Reading a nanobody interface on a Geobacter thioesterase

A cysteine lies on a strand of this Geobacter thioesterase, in a site that combines hydrophobic side chains with an acidic loop. The binder is a 116-residue nanobody. All structures and binding effects described here are computed, and none has been measured.

Target sequence: MNDLFGHIVYSYTRADAINDGVLIDLSERYPEQCGMYRFPVGCTAAVWSLIEHGVAADTGATPAGIVWDILYMSQNYMVARPDEQTVFFDVIIPDARRSKVHRLKAVCHPGDKMEPVITVMLPEED

Starting nanobody: QVQLVESGGGLVQPRGSLRLSCAASGFTFSNKFMSWYRQAPGKEREMVSTIGSSGGSTNYSDSVKGRFTISRDNAKNTVYLHMNSLKPEDTAVYYCNAFSFLNGPWGQGTQVTVSS

Predicted starting complex, target first:
Amino acid sequence: MNDLFGHIVYSYTRADAINDGVLIDLSERYPEQCGMYRFPVGCTAAVWSLIEHGVAADTGATPAGIVWDILYMSQNYMVARPDEQTVFFDVIIPDARRSKVHRLKAVCHPGDKMEPVITVMLPEED
Amino acid sequence: QVQLVESGGGLVQPRGSLRLSCAASGFTFSNKFMSWYRQAPGKEREMVSTIGSSGGSTNYSDSVKGRFTISRDNAKNTVYLHMNSLKPEDTAVYYCNAFSFLNGPWGQGTQVTVSS
């Protein structure tokens, strides 16, 4: 995308969202944990905020550990309905001195080059 | 169970046009991203086009941009591929698919043959 009249108008991309901090590229930051899925994985800023809060709330928690828990639980729910594009799941994340159950969703959708990608988000997002 | 039924293929002359249809059932069609793929003999299946759940967010491979148009009718649970300016290299079996965590299931596809 580049230019003047008659060309494709610039649109907001997944790469733009990652650069802006609206999405977090989990596959880049946590490749070991994301390897349970064969597609690139990211999360919204809202989910990332839950991860950061969990790490801040529990000295034994790490971002990689919470990412693992989120993806592991998403996969457990996904295997019951593997042909769906959206899976809702519950995951326990540390919160204010005690762990709290959060309901999240994972969505398989097209990325910037039409490749399948996975985005973890709050149920009400999108 | 999920079913995808492609139709509308056929034999067509170069620079001709075809409209492919994909009837979907067994899932909630109206909230899904949908796609068209094609597979030529001896080649891997390749992505051709995608469309968002509301009919927006369309995208196309470089080889079909400007010639093909994807669309959908959520009332009929159907996705379409309007193919114009067809070339012999467009010859393939065309498949529709929903994005899924396991990339399936697939229909039988519909054959498009562009005579040289």
């Amino acid at each position: 995308m580049n230019d003047l009249f008659g060309h494709i108008v610039y649109s907001y991309t997944r790469a733009d969202a990652i650069n802006d901090g609206v999405l977090i590229d989990l596959s880049e930051r946590y490749p070991e944990q994301c390897g349970m899925y064969r597609f690139p994985v990211g999360c919204t800023a809202a989910v990332w905020s839950l991860i950061e809060h969990g790490v801040a709330a529990d000295t034994g928690a790490t971002p990689a550990g919470i990412v693992w828990d989120i993806l592991y639980m998403s996969q457990n729910y996904m295997v019951a309905r593997p042909d769906e594009q959206t899976v809702f799941f519950d995951v326990i994340i540390p919160d204010a001195r005690r762990s709290k159950v959060h309901r999240l969703k994972a969505v398989c959708h097209p990325g910037d080059k039409m490749e399948p990608v996975i985005t973890v988000m709050l149920p009400e997002e999108d | 169970q999920v079913q995808l039924v492609e139709s509308g293929g056929g034999l067509v002359q170069p620079r001709g046009s075809l409209r492919l249809s994909c009837a979907a059932s067994g899932f909630t069609f109206s909230n899904k991203f949908m796609s068209w793929y094609r597979q030529a003999p001896g080649k891997e299946r390749e992505m051709v086009s995608t469309i968002g759940s509301s009919g927006g967010s369309t995208n196309y491979s470089d080889s079909v941009k400007g010639r093909f148009t994807i669309s959908r009718d959520n009332a009929k649970n159907t996705v379409y591929l309007h193919m114009n300016s067809l070339k012999p290299e467009d010859t393939a079996v065309y498949y529709c698919n929903a994005f899924s965590f396991l990339n399936g299931p697939w229909g039988q596809g519909t054959q498009v043959t562009v005579s040289s």

Numbering runs sequentially along each chain, without an antibody scheme. Substitutions are always in the nanobody, and each mutant is built on and compared with the current lead, the best design so far.

What do T50L and N59I, both in CDR2, do to the starting design?

Result: Predicted binding is greatly reduced. Binder T50 rests against target P110 and M114, and binder N59 also meets M114. Greasier side chains might seem suited to proline and methionine, but the mutant cannot be placed reliably on the target. Leucine may be too bulky, or isoleucine the wrong shape.

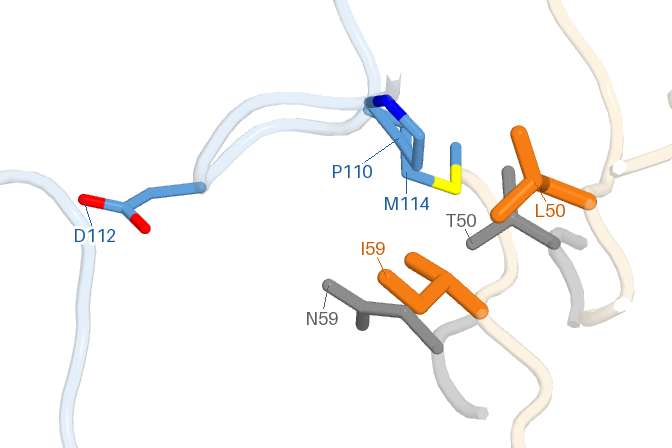
N59I and T50L beside target P110, D112 and M114, with old side chains gray, new ones orange and target residues blue. In every panel, a dashed line is a polar contact in that particular model; the text follows the consensus of the predictions, so the two can differ.

How does F33E in CDR1 fare with F99W in CDR3?

Result: Predicted binding is sharply reduced, with no dependable pose. Both original phenylalanines lie against target H109 and P110 and hydrogen-bond to target Q85 through their backbones. Glutamate puts charge where a ring sat, while tryptophan may crowd the surface.

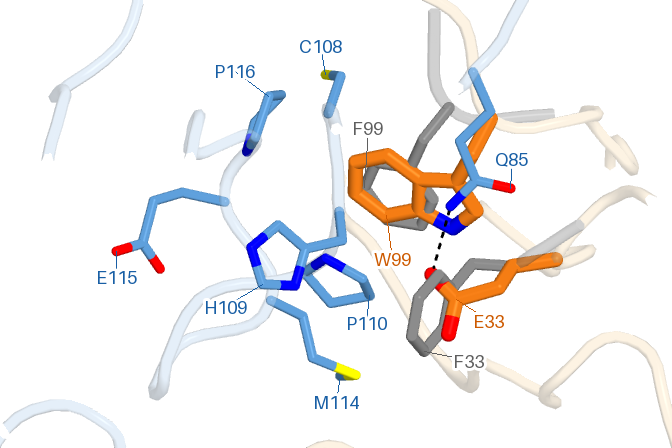
F99W and F33E near target Q85, C108, H109, P110 and P116.

What about F33V with the CDR3 substitution N103H?

Result: Predicted binding is reduced, and the pose becomes uncertain. Binder N103 only grazes target R38, so the likelier cause is at position 33. Valine is hydrophobic but probably too short to cover target H109 and P110 as the ring does.

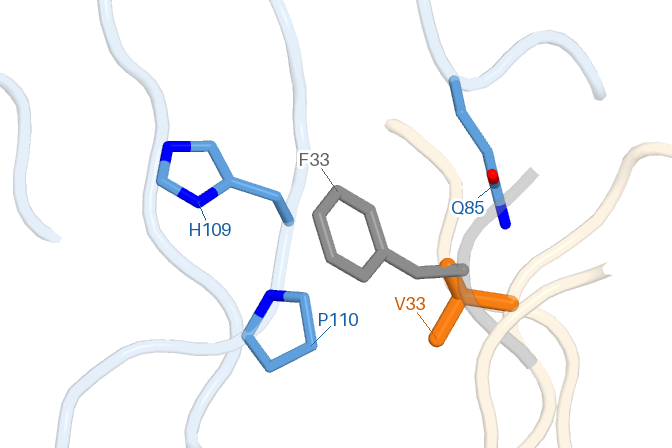
F33V beside target Q85, H109 and P110.

What happens when F33S accompanies F101M in CDR3?

Result: The pair greatly reduces predicted binding. Binder F101 nestles among target Y37, M78, V87, A106, C108 and I118, a largely hydrophobic pocket. Methionine keeps that greasy character, whereas serine removes the ring at 33. With no trustworthy pose, their effects cannot be separated.

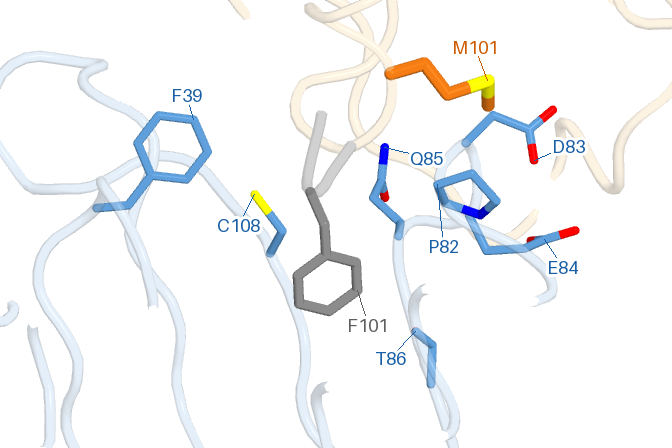
F101M, laid onto the earlier design's pose, near target F39, D83, E84, Q85 and C108.

How does the nanobody respond to N59P with G104A in CDR3?

Result: Predicted binding is much reduced, and no clear pose emerges. Binder N59 touches target M114, and binder G104 just brushes target D83. Proline removes a backbone NH and alanine restricts the bends glycine allows, so the cost may lie in backbone geometry.

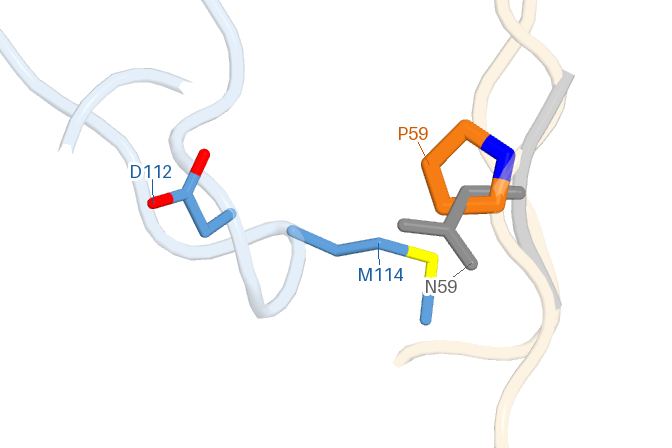
N59P, laid onto the earlier design's pose, beside target D112 and M114.

What follows from K32Q in CDR1 together with F99R?

Result: There is a large reduction in predicted binding, and the placement is unreliable. Glutamine cannot keep binder K32's salt bridge with target E84. Arginine brings charge to where binder F99 covers target C108, H109, P110 and P116, plausibly a poor match for that mostly nonpolar patch.

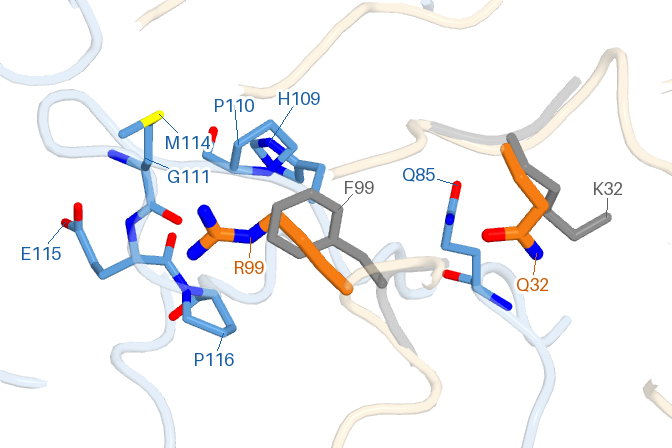
F99R and K32Q, laid onto the earlier design's pose, near target Q85, H109, P110 and P116.

How do the CDR1 neighbours K32N and F33Y perform?

Result: Predicted binding is improved, and this mutant becomes the current lead. Binder Y33 keeps a ring against target H109 and P110 and retains the backbone hydrogen bond to target Q85. Binder N32 gives up the salt bridge and only skims Q85, and binder F99 loses its hydrogen bond to Q85. The salt bridge thus appears dispensable, though the contacts do not explain the gain.

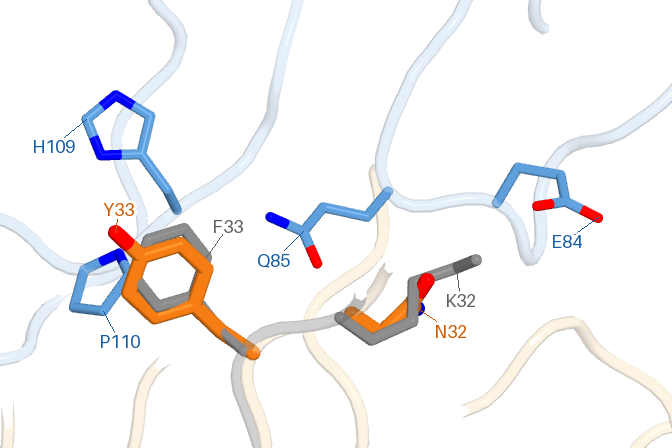
F33Y and K32N beside target E84, Q85, H109 and P110.

With N32 and Y33 carried forward, what do F29I in CDR1 and S100R in CDR3 do?

Result: Predicted binding is strongly reduced, leaving the pose unresolved. Binder S100 sits against target D83. Arginine might complement that acid, but could be too large for the space. Binder F29 has no consistent target contact, though replacing it could disturb CDR1's shape.

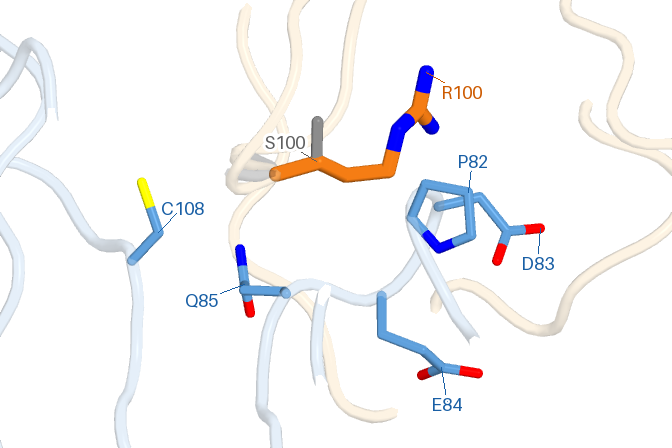
S100R beside target P82, D83, E84, Q85 and C108.

What is the effect of F99L and L102M, both in CDR3?

Result: These substitutions greatly reduce predicted binding and yield no credible pose. Binder L102 leans on target P82, while binder F99 spans target C108, H109, P110 and P116. Both replacements stay hydrophobic, suggesting that shape matters too, perhaps the flat ring at 99.

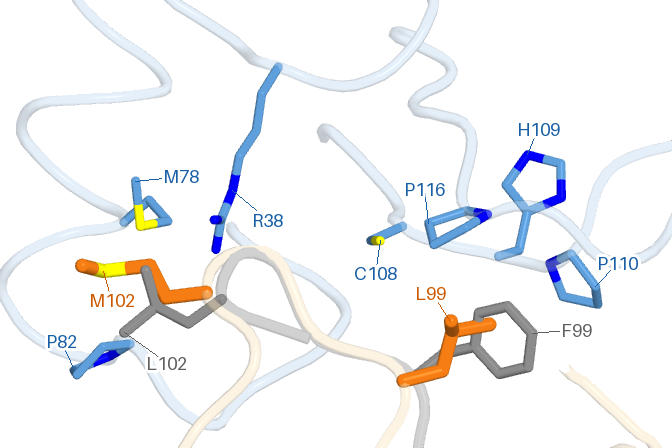
F99L and L102M near target M78, P82, C108, H109, P110 and P116.

How does F99M combine with F101P?

Result: Predicted binding is heavily reduced, and the mutant finds no settled position. Methionine removes the ring lying on target P110 and P116. Proline probably cannot reach into the pocket around target M78 and I118, and it also constrains the CDR3 backbone.

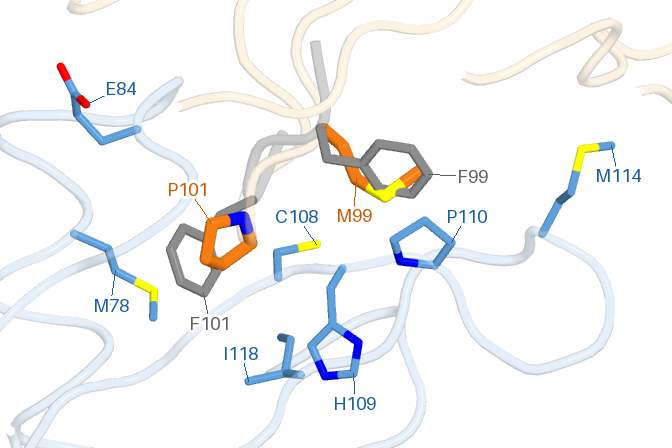
F101P and F99M near target M78, C108, H109, P110 and I118.

What happens with Y33S and S100R?

Result: Predicted binding is reduced by a wide margin, without a reliable pose. Serine keeps a hydroxyl but loses the ring against target H109 and P110, and arginine again adds bulk beside target D83. Each has now appeared in two losing mutants, although neither is tested alone.

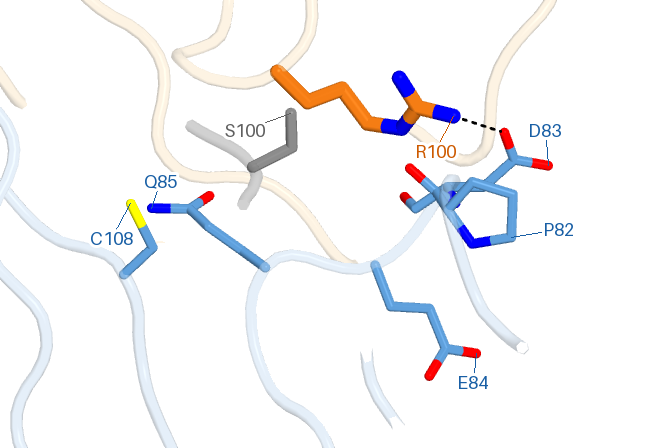
S100R near target P82, D83, E84, Q85 and C108.

Where do N59Q and G104M leave the design?

Result: Predicted binding is reduced. Binder Q59 still meets target M114, binder M104 now presses on target D83, and binder L102 gains a backbone hydrogen bond with target P82. However, binder N103 loses the contact it makes with target F39 in the current lead. The added side chain at 104 may shift CDR3 unfavorably despite the new contacts.

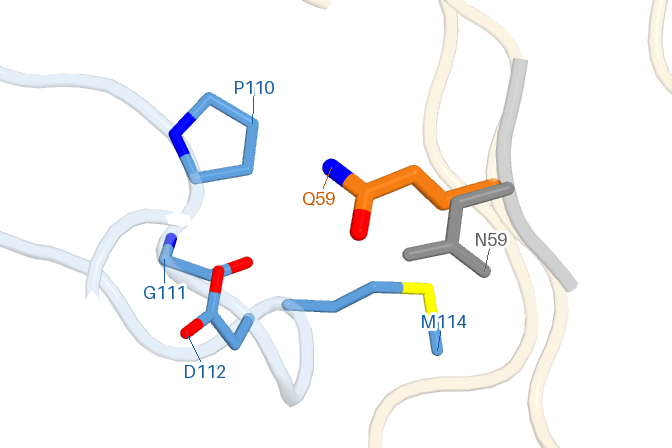
N59Q beside target P110, G111, D112 and M114.

What do N32I and N59T bring?

Result: Predicted binding is greatly reduced, and the pose is in doubt. Binder N32 has only a glancing contact with target Q85, and binder N59 rests on target M114. Both replacements branch close to the backbone, which may strain the local conformation, but the contacts offer little explanation.

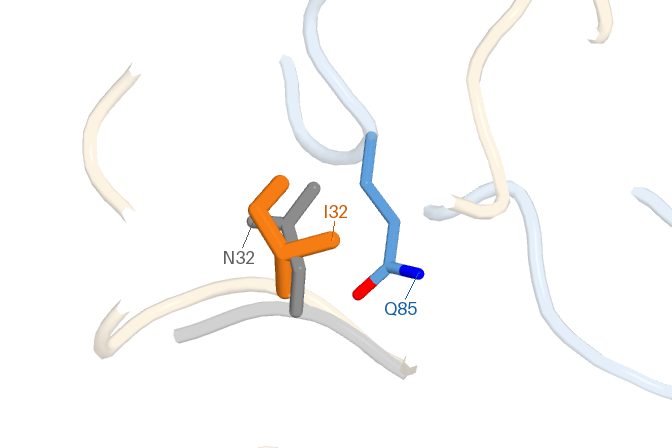
N32I beside target Q85.

How does T50V fare alongside F101M?

Result: Predicted binding is greatly improved, making this the current lead. Valine is threonine's size with a methyl replacing the hydroxyl, and it touches target P110 as well as M114, where T50 in the preceding lead reaches only M114. Binder M101 occupies the same pocket as phenylalanine, while its backbone now hydrogen-bonds to target D83 and E84. Binder S100 gains a hydrogen bond to D83, and binder L102 moves from target P82 to Y37.

Flexible methionine may let the loop settle against the acidic residues, though the credit belongs to the pair. The earlier loss with F33S and F101M now points more toward the serine.

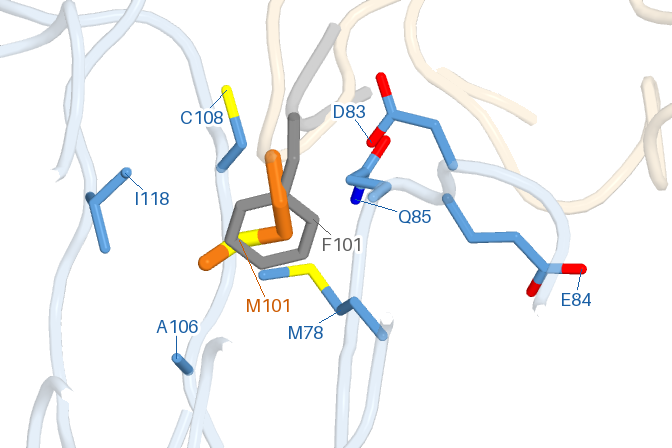
F101M among target M78, D83, E84, Q85, A106, C108 and I118.

With V50 and M101 also carried forward, what do Y33F and S100A do?

Result: Predicted binding is steeply reduced, with no convincing pose. Each substitution deletes a hydroxyl. Binder S100 hydrogen-bonds to target D83, whereas binder Y33 bonds to target Q85 through its backbone, as F33 does in the starting design. That makes the serine the likelier loss, without proving it.

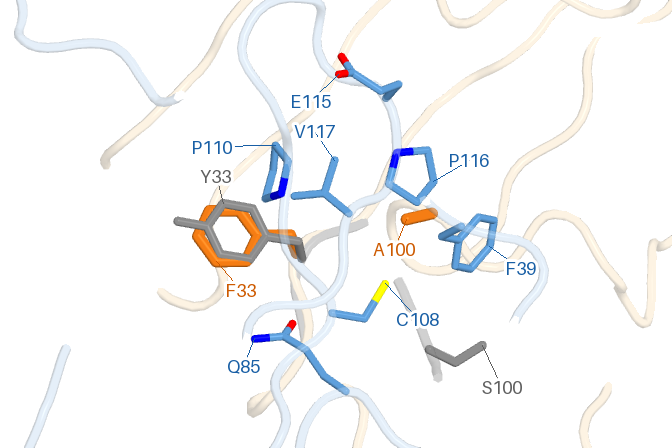
S100A and Y33F, laid onto the earlier design's pose, near target Q85, C108, P110 and P116.

What is the outcome of M101N with L102R?

Result: Predicted binding is greatly reduced, and no placement is dependable. Asparagine puts a short polar group into the pocket lined by target V87, A106 and I118. Arginine adds charge where binder L102 covers target Y37 and M78. Both changes probably sacrifice hydrophobic packing.

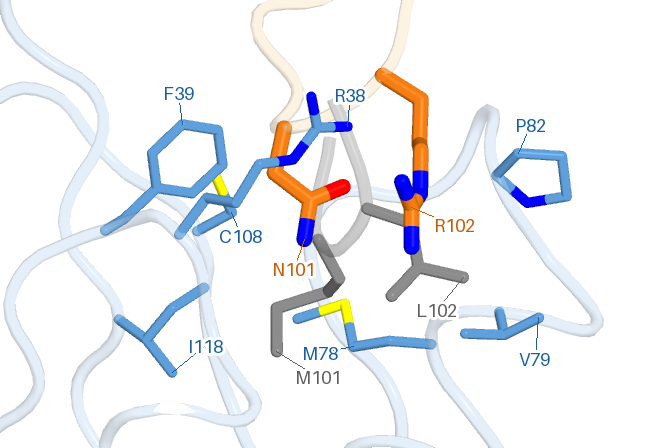
M101N and L102R near target R38, F39, M78, C108 and I118.

The best design overall carries K32N, F33Y, T50V and F101M. Its modelled interface is confident, and its predicted binding is greatly improved over the start.

Final nanobody: QVQLVESGGGLVQPRGSLRLSCAASGFTFSNNYMSWYRQAPGKEREMVSVIGSSGGSTNYSDSVKGRFTISRDNAKNTVYLHMNSLKPEDTAVYYCNAFSMLNGPWGQGTQVTVSS

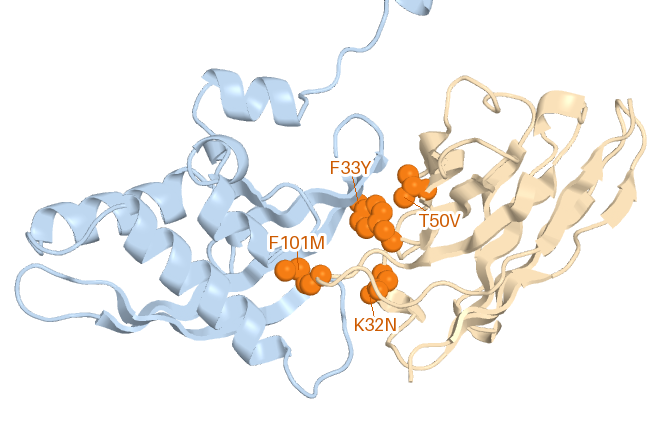
The whole final complex, with the target pale blue, the binder pale orange and side chains that differ from the start as orange spheres.

The predictions favor an interface carried by CDR3. Binder position 101 wants a hydrophobic side chain that reaches into the pocket around target M78, C108 and I118, with methionine in the best design. Beside it, F99 covers target C108, H109, P110 and P116, and L102 covers target Y37 and M78. Target D83 takes hydrogen bonds from small, polar binder S100 and from the binder backbone at 101 through 104. Outside CDR3, the predictions favor an aromatic ring at binder 33 against target P110, compact V50 against target P110 and M114, and M47 and N59 beside that methionine.

They argue against losing the rings at binder 33 or 99, putting polar or charged groups at 101 or 102, and replacing N59, S100 or G104. Because every mutant changes two residues, these preferences remain inferences about individual positions.